# Designing a minibinder against a SnoaL-like protein

The target is a SnoaL-like protein from Rhodanobacteraceae, possibly one domain of a longer chain. The site spans helices, strands and loops, mixing hydrophobic side chains with polar and basic ones.

Target sequence: MKFIASIMLILVGIAAQAQDSAPIRQNSDPSISAKGTHDVGPSDAIAQLRELAVAYNQAMVKKDTAKLLSFYYDGNVPVVGAVGSTSFARMTAASGGKAPKIYANSAAKQSVGDTAAQTTAEKISNLTVHTDGAAASIEYDYEIPQGYGHTYWTLVATKDAWKITSIAYSINIRPSAK

Starting binder, 74 residues: MLDLDNLTVDDIVDFYEIIKKFNPDIPDQDAFQLAFEIFFALNNKDEDVVRRILRFYFDKDDAEEILREILSRN

This is the structural model for those sequences.
Amino acid sequence: MKFIASIMLILVGIAAQAQDSAPIRQNSDPSISAKGTHDVGPSDAIAQLRELAVAYNQAMVKKDTAKLLSFYYDGNVPVVGAVGSTSFARMTAASGGKAPKIYANSAAKQSVGDTAAQTTAEKISNLTVHTDGAAASIEYDYEIPQGYGHTYWTLVATKDAWKITSIAYSINIRPSAK
Amino acid sequence: MLDLDNLTVDDIVDFYEIIKKFNPDIPDQDAFQLAFEIFFALNNKDEDVVRRILRFYFDKDDAEEILREILSRN
């Protein structure tokens, strides 16, 4: 079973702030778990969804592939990245038109790839939850060395737990510092 | 030798070409995705991650040779 996880590798890297090396907040980052000023919906559902984002990031840090996959509705949930317009123009020029705009994976493929490719994380910011208690979205900015973007999750409440039903994200490459 | 402090999108394309040389049957989308993963791992100076993600597509000997070829680029 082969997996490519370029963009979820970015997302995983954002959240992996180790408790012991805390240059940025770790799995205990209050801004991830605390209700945000831009959250919309019932307070109990918002709290559950923010705790899910924390638990997702913890599973990434622990390289727990099975736990990571368990947050998705099933292994076929789409995880789809799009290269931003400026970065895509650069990739098109460099590749003679070969580089794709879209990178799509299943949740099963993404979960294996992400846990294999875990690196030191950069930050997430501006995490926001919208929900009516039955359906939800989570979104946030991510940043890693030389890369950044915005990520959107959609979720539904099953009888047992909230489950991710899609992820869409943007991929941007910063210019070289030199 | 590859300058890890000054990686660019041209390097991503070079990584893609090296990957396709070792296995032309890898779909272009997957090879570019792997090239992006290598780019970000090398920006963190993490060659062990590069070895690990290459092992999804290549055996140990090919993964080491691919990494050597990547790092030897000018």
């Amino acid at each position: 079973m082969k997996f490519i996880a370029s963009i979820m590798l970015i997302l995983v890297g954002i959240a992996a702030q180790a408790q012991d090396s805390a240059p940025i907040r770790q799995n205990s980052d209050p801004s991830i778990s605390a209700k945000g000023t831009h959250d919309v919906g019932p307070s109990d559902a918002i709290a559950q969804l923010r705790e899910l984002a924390v638990a997702y990031n913890q599973a990434m840090v622990k390289k727990d592939t099975a736990k990571l996959l368990s947050f998705y509705y099933d292994g076929n949930v789409p995880v789809v990245g799009a290269v931003g317009s400026t970065s895509f123009a650069r990739m098109t020029a460099a590749s003679g038109g070969k580089a794709p705009k879209i990178y799509a994976n299943s949740a099963a493929k993404q979960s294996v790839g992400d846990t294999a490719a875990q690196t030191t994380a950069e930050k997430i910011s501006n995490l926001t939850v919208h929900t009516d208690g039955a359906a939800a979205s989570i979104e946030y900015d991510y940043e890693i060395p030389q890369g950044y973007g915005h990520t959107y999750w959609t979720l539904v409440a099953t009888k047992d737990a909230w489950k991710i039903t899609s992820i869409a994200y943007s991929i941007n490459i910063r210019p070289s510092a030199k | 030798m590859l300058d890890l402090d000054n990686l660019t999108v041209d390097d991503i394309v070079d990584f893609y070409e090296i990957i396709k040389k070792f296995n032309p049957d890898i779909p272009d989308q997957d090879a570019f995705q792997l090239a992006f993963e290598i780019f970000f791992a090398l920006n963190n100076k993490d060659e062990d991650v590069v070895r690990r993600i290459l092992r999804f597509y290549f055996d140990k000997d090919d993964a080491e040779e691919i990494l050597r070829e990547i790092l030897s680029r000018n």

All structures and effects on binding described here are computed, not measured. Each variant is made from, and compared with, the best design so far, called the baseline. Changes are always in the binder.

## Helices 2 and 3

E37D+F39A is predicted to be tolerated, with no clear gain, so the starting design remains the baseline. In helix 2, F39 rests against target Q146 and I173, whereas alanine only grazes Q146. Binder D37 picks up a hydrogen bond to the backbone of target L9, and other contacts come and go. Gains may offset losses, or neither change may matter much.

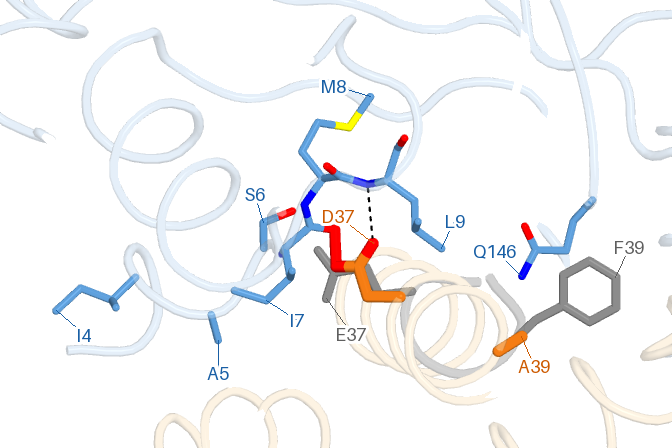
E37D+F39A near target A5, S6, L9 and Q146, with old side chains in gray, new ones in orange and target residues in blue. The close-ups each come from a single predicted structure, whose polar contacts are dashed; a bond that most other predictions lack is treated as absent in the text.

N43G+V49A is predicted to bind more tightly and becomes the baseline. Binder N43 lies against target Q146, and V49 in helix 3 against target A117 and T119; their smaller replacements only brush the surface. No new interaction explains the gain, though less bulk may let the helices settle more comfortably against the target.

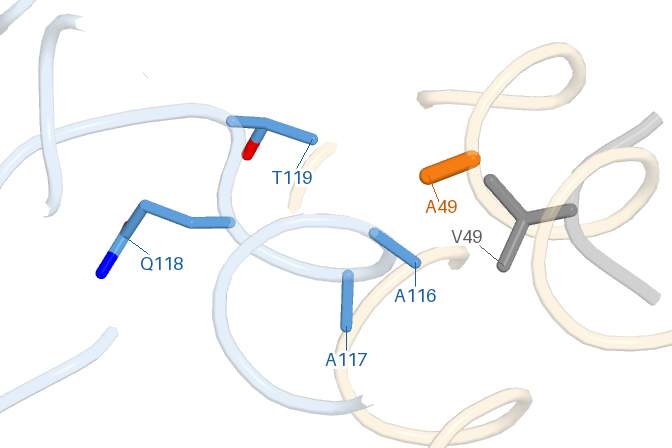
V49A beside target A116, A117, Q118 and T119.

N44E+F56L is expected to enhance affinity, and both changes are carried forward. Binder E44 keeps the asparagine's hydrogen bond to target T119 and contact with P145, while also reaching A121 and bonding to its backbone. Binder L56 retains the phenylalanine's contact with target A116 but gives up V112. The longer hydrogen-bond acceptor at 44 is a plausible source of the gain, although neither change is tested alone.

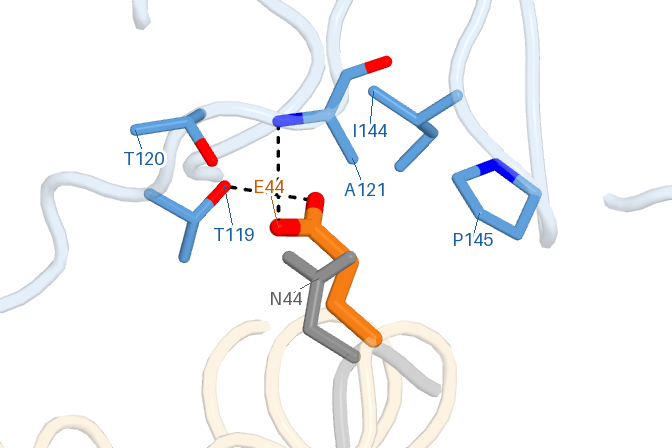
N44E among target T119, T120, A121 and P145.

F36T+R52W is predicted to weaken binding greatly. The ring of binder F36 sits among target M91, Y103 and I173, and threonine trades that packing for a hydrogen bond to Y103. Binder R52, despite lying near the positive charge of target K63, donates hydrogen bonds to the backbone of A116 and Q118; tryptophan merely leans on A116. The salt bridge from binder D30 to target K109 also disappears. Either change could be costly.

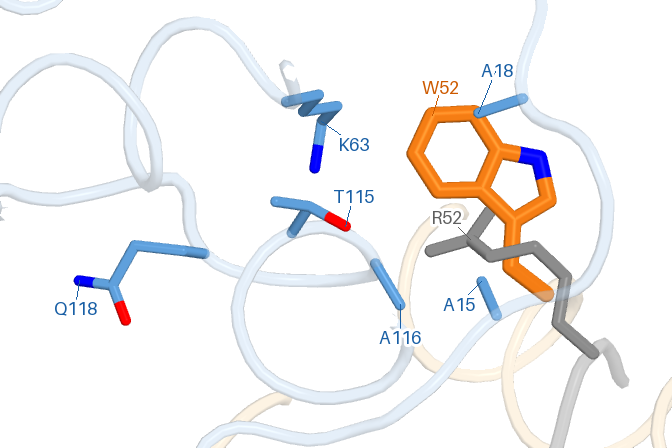
R52W with target K63, T115, A116 and Q118.

With F36Y+F40L, the design is predicted to bind more weakly. Binder Y36 touches target I171 and I173 but leaves M91 and Y103, while L40 keeps target I144 and Q146 but lacks the phenylalanine's reach to I171. The binder shifts, and its E44 loses target A121. This hydrophobic patch seems to fit the original rings better.

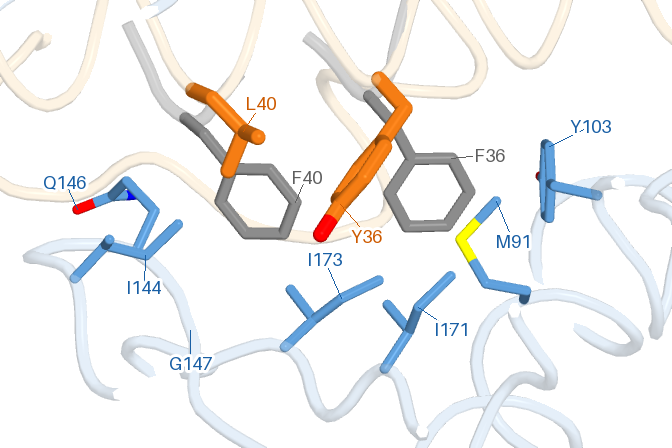
F36Y+F40L against target M91, Y103, I144, Q146, I171 and I173.

E37W+I53F is predicted to be severely damaging. Position 37 has no lasting target contact with either side chain, and the residue at 53 moves from target A117 to A116. The binder repositions, breaking its D30 salt bridge and the contacts of its Q29 with target Y103 and A104. The extra bulk may prevent the helices from seating as before.

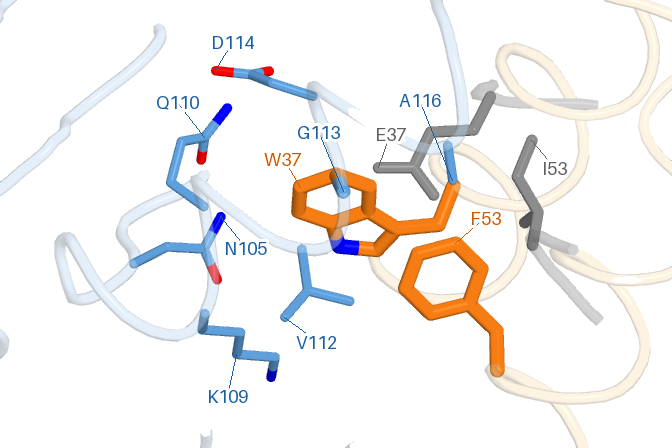
E37W+I53F near target N105, K109, V112 and A116.

E37A+F39D is expected to reduce affinity. Binder A37 finds target I10, while D39 replaces packing against target Q146 and I173 with a hydrogen bond to Q146. Since the earlier variant containing F39A is tolerated, losing the ring is an incomplete explanation. The cost of partly burying a charge, or the different change at 37, may contribute.

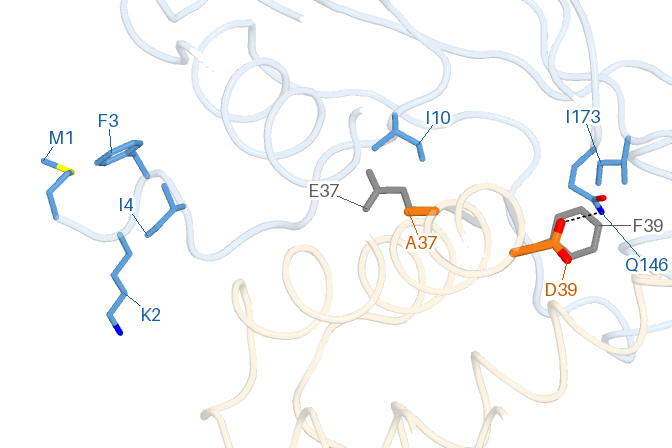
E37A+F39D with target I10, Q146 and I173.

## Helix 1, the N-terminal loop and their neighbors

V9A+I12K is predicted to bind far more weakly. In helix 1, V9 nestles against target R90, M91 and I173, and I12 against M91. Alanine and lysine make only glancing contacts, and binder F32 loses target M91 too. Shrinking one side chain and charging the other probably disrupts the hydrophobic cluster around that methionine.

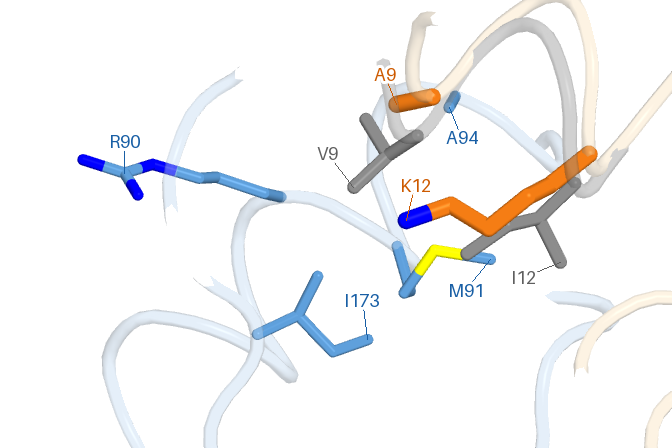
V9A+I12K facing target R90, M91, A94 and I173.

D3S+L7V is expected to reduce affinity sharply. Neither residue at position 3 holds a steady target contact. Binder L7 reaches target Q146 and the shorter valine does not. That is a small visible loss for so large an effect, so the loop's own shape may also be involved.

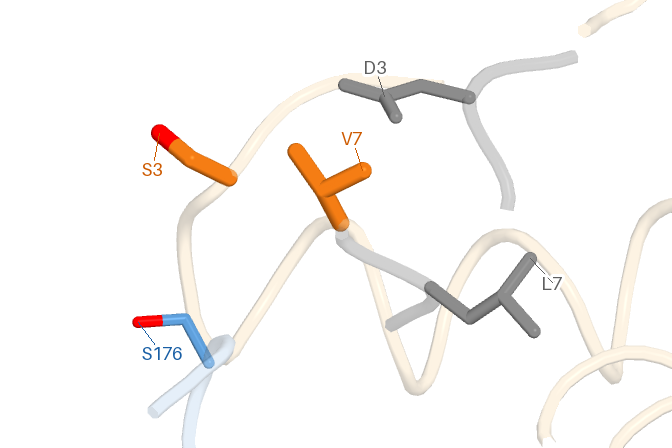
D3S+L7V near target S176, with the old binder overlaid on the new pose.

Y16H+Q33N is predicted to weaken binding. Binder Y16 only skims target K98, and histidine loses even that. In helix 2, N33 still touches target Y103, but its hydrogen bond goes to the backbone of target A5, where the glutamine's goes to N105. Glutamine's extra length may be what reaches N105.

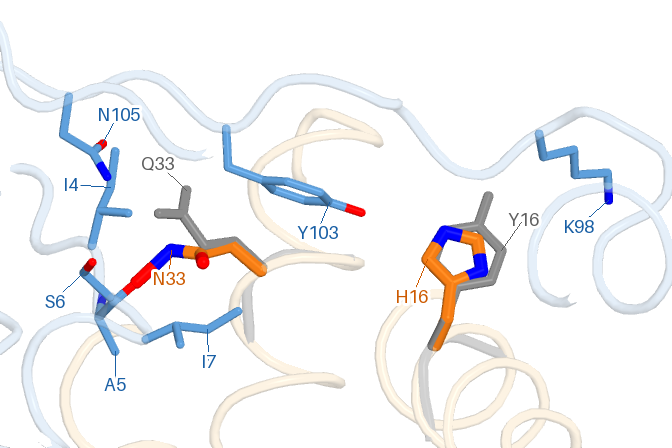
Y16H+Q33N with target A5, K98, Y103 and N105.

D3Y+L4F is predicted to be damaging. Neither new ring finds a stable partner on the target, and the faint contact of binder L4 with target Q146 goes. The contacts do little to explain this result.

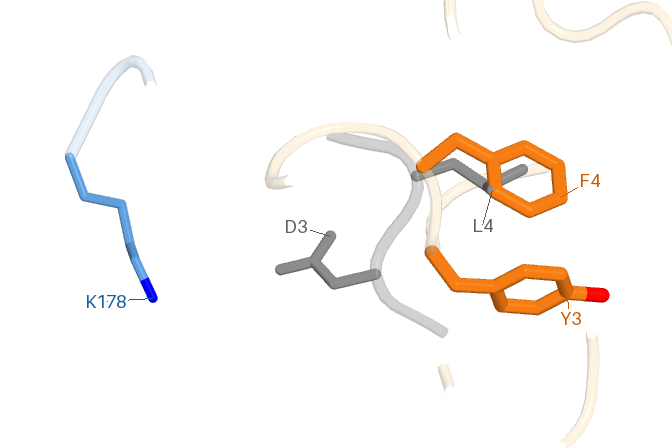
D3Y+L4F shown with target K178.

## Across the helical face and its edges

E44R+A49I is predicted to bind more weakly. Binder R44 bonds to target T120 in place of T119 and A121. Isoleucine at 49 restores packing against target A117, but binder R52 loses its bond to the backbone of target Q118. The result fits the earlier suggestion that an acceptor suits 44 and a small residue suits 49, without separating the two.

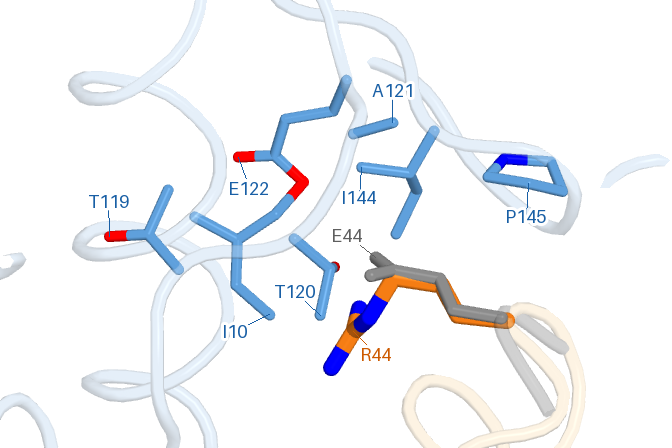
E44R beside target T119, T120, A121 and P145.

For D3M+F32D, affinity is expected to fall steeply. Position 3 again makes no steady contact. Binder F32 lies in a cradle of target M91, S95, K98, A99, P100 and Y103, of which aspartate keeps only P100. Nearby packing by binder I12, Q29 and Q33 also lapses. A short, charged side chain is probably a poor substitute for a ring covering so much nonpolar surface.

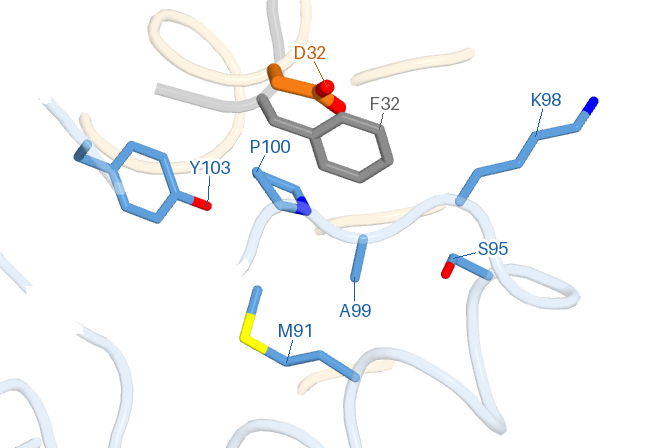
F32D among target M91, S95, K98, A99, P100 and Y103.

L7T+R52Q is predicted to be strongly damaging. Binder T7 exchanges packing for a hydrogen bond with target Q146. Binder Q52 touches target A116 but makes neither of the arginine's backbone bonds, and the binder shifts. Any relief from removing a positive charge near target K63 appears to be outweighed.

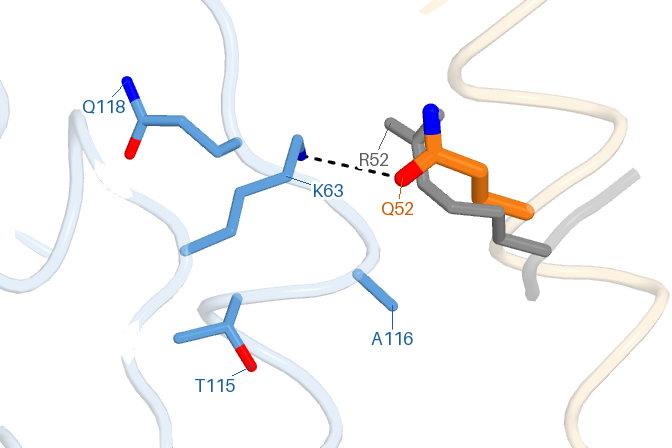
R52Q near target K63, T115, A116 and Q118.

L7Y+R52Y is predicted to bind much more weakly. Binder Y7 preserves contact with target Q146, but Y52 lacks the bonds to target A116 and Q118. Binder Q29 and E44 lose their bonds to the target backbone as well. Every replacement of R52 thus accompanies a large predicted loss, suggesting that its hydrogen bonds matter, although each comes with a second change.

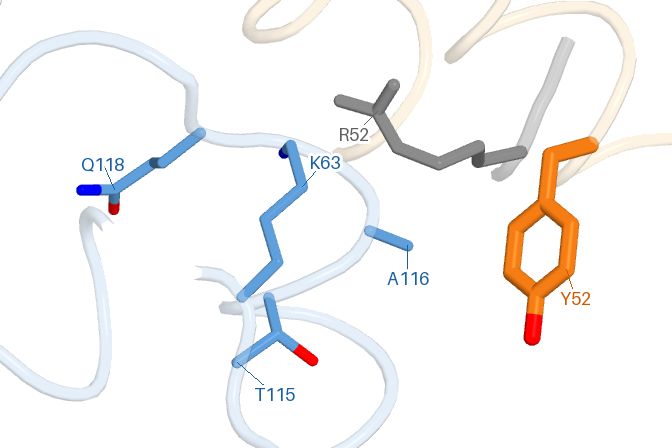
R52Y alongside target K63, T115, A116 and Q118.

V13M+F32M is predicted to weaken binding substantially. Binder M13 touches target A94 and S95 just as valine does, whereas M32 retains only target A99 and P100 from the ring's cradle. Together with the F32D variant, this suggests that position 32 needs a broad, flat shape as well as hydrophobicity.

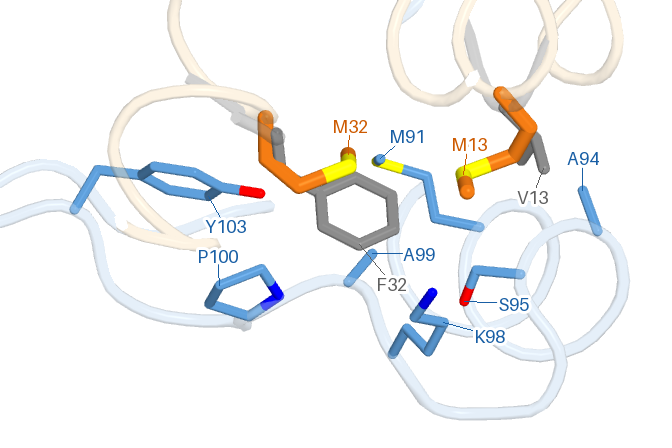
V13M+F32M against target M91, A94, S95, A99, P100 and Y103.

T8V+L56K is expected to reduce affinity. Binder V8 packs against target P175 and S176, where threonine only brushes S176, but K56 abandons target A116 for M1. The binder shifts and gains a salt bridge from its D10 to target R90, while its I12 loses target M91 and its Q29 loses target Y103 and A104. The new contacts apparently fail to make up for the old ones.

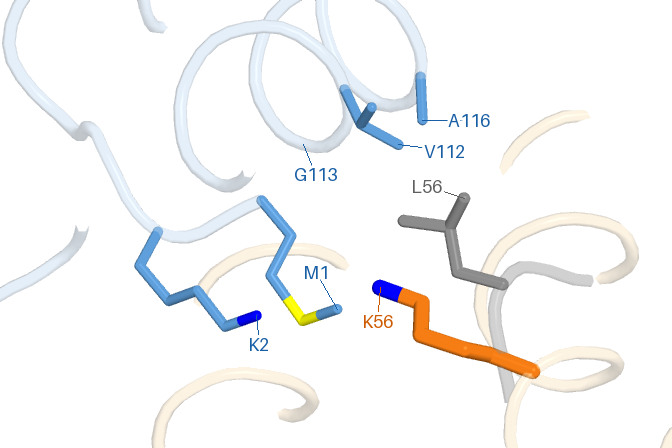
L56K with target M1, V112, G113 and A116.

## The interface as a whole

The best design carries N43G+N44E+V49A+F56L and is predicted to bind far more tightly than the start, with a confidently modelled interface.

Final sequence: MLDLDNLTVDDIVDFYEIIKKFNPDIPDQDAFQLAFEIFFALGEKDEDAVRRILRLYFDKDDAEEILREILSRN

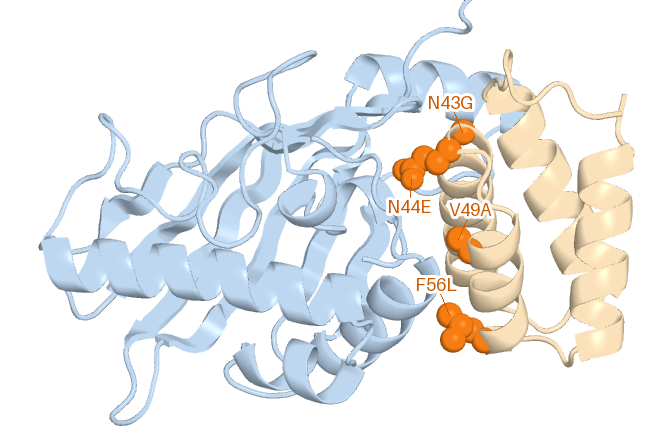
The final complex, with the target in pale blue, the binder in pale orange and side chains that differ from the start as orange spheres.

Because the changes come in pairs, preferences at single positions are inferences. The predictions favor phenylalanines at binder positions 32, 36 and 40, covering the target surface from M91 and Y103 to I144, I171 and I173. Aliphatic V9 and I12 complete the binder's cluster around target M91, and its L7 rests on target Q146.

Around that center, they favor polar side chains with enough reach: binder Q33 to target N105, E44 to target T119 and A121, and R52 to the target backbone at A116 and Q118. Small residues appear to suit binder positions 43 and 49, and aliphatic ones 53 and 56.

The predictions argue against charges at binder positions 12, 32, 39 and 56, added bulk at 49 and 53, and any replacement of F32 or R52 that sacrifices its contacts.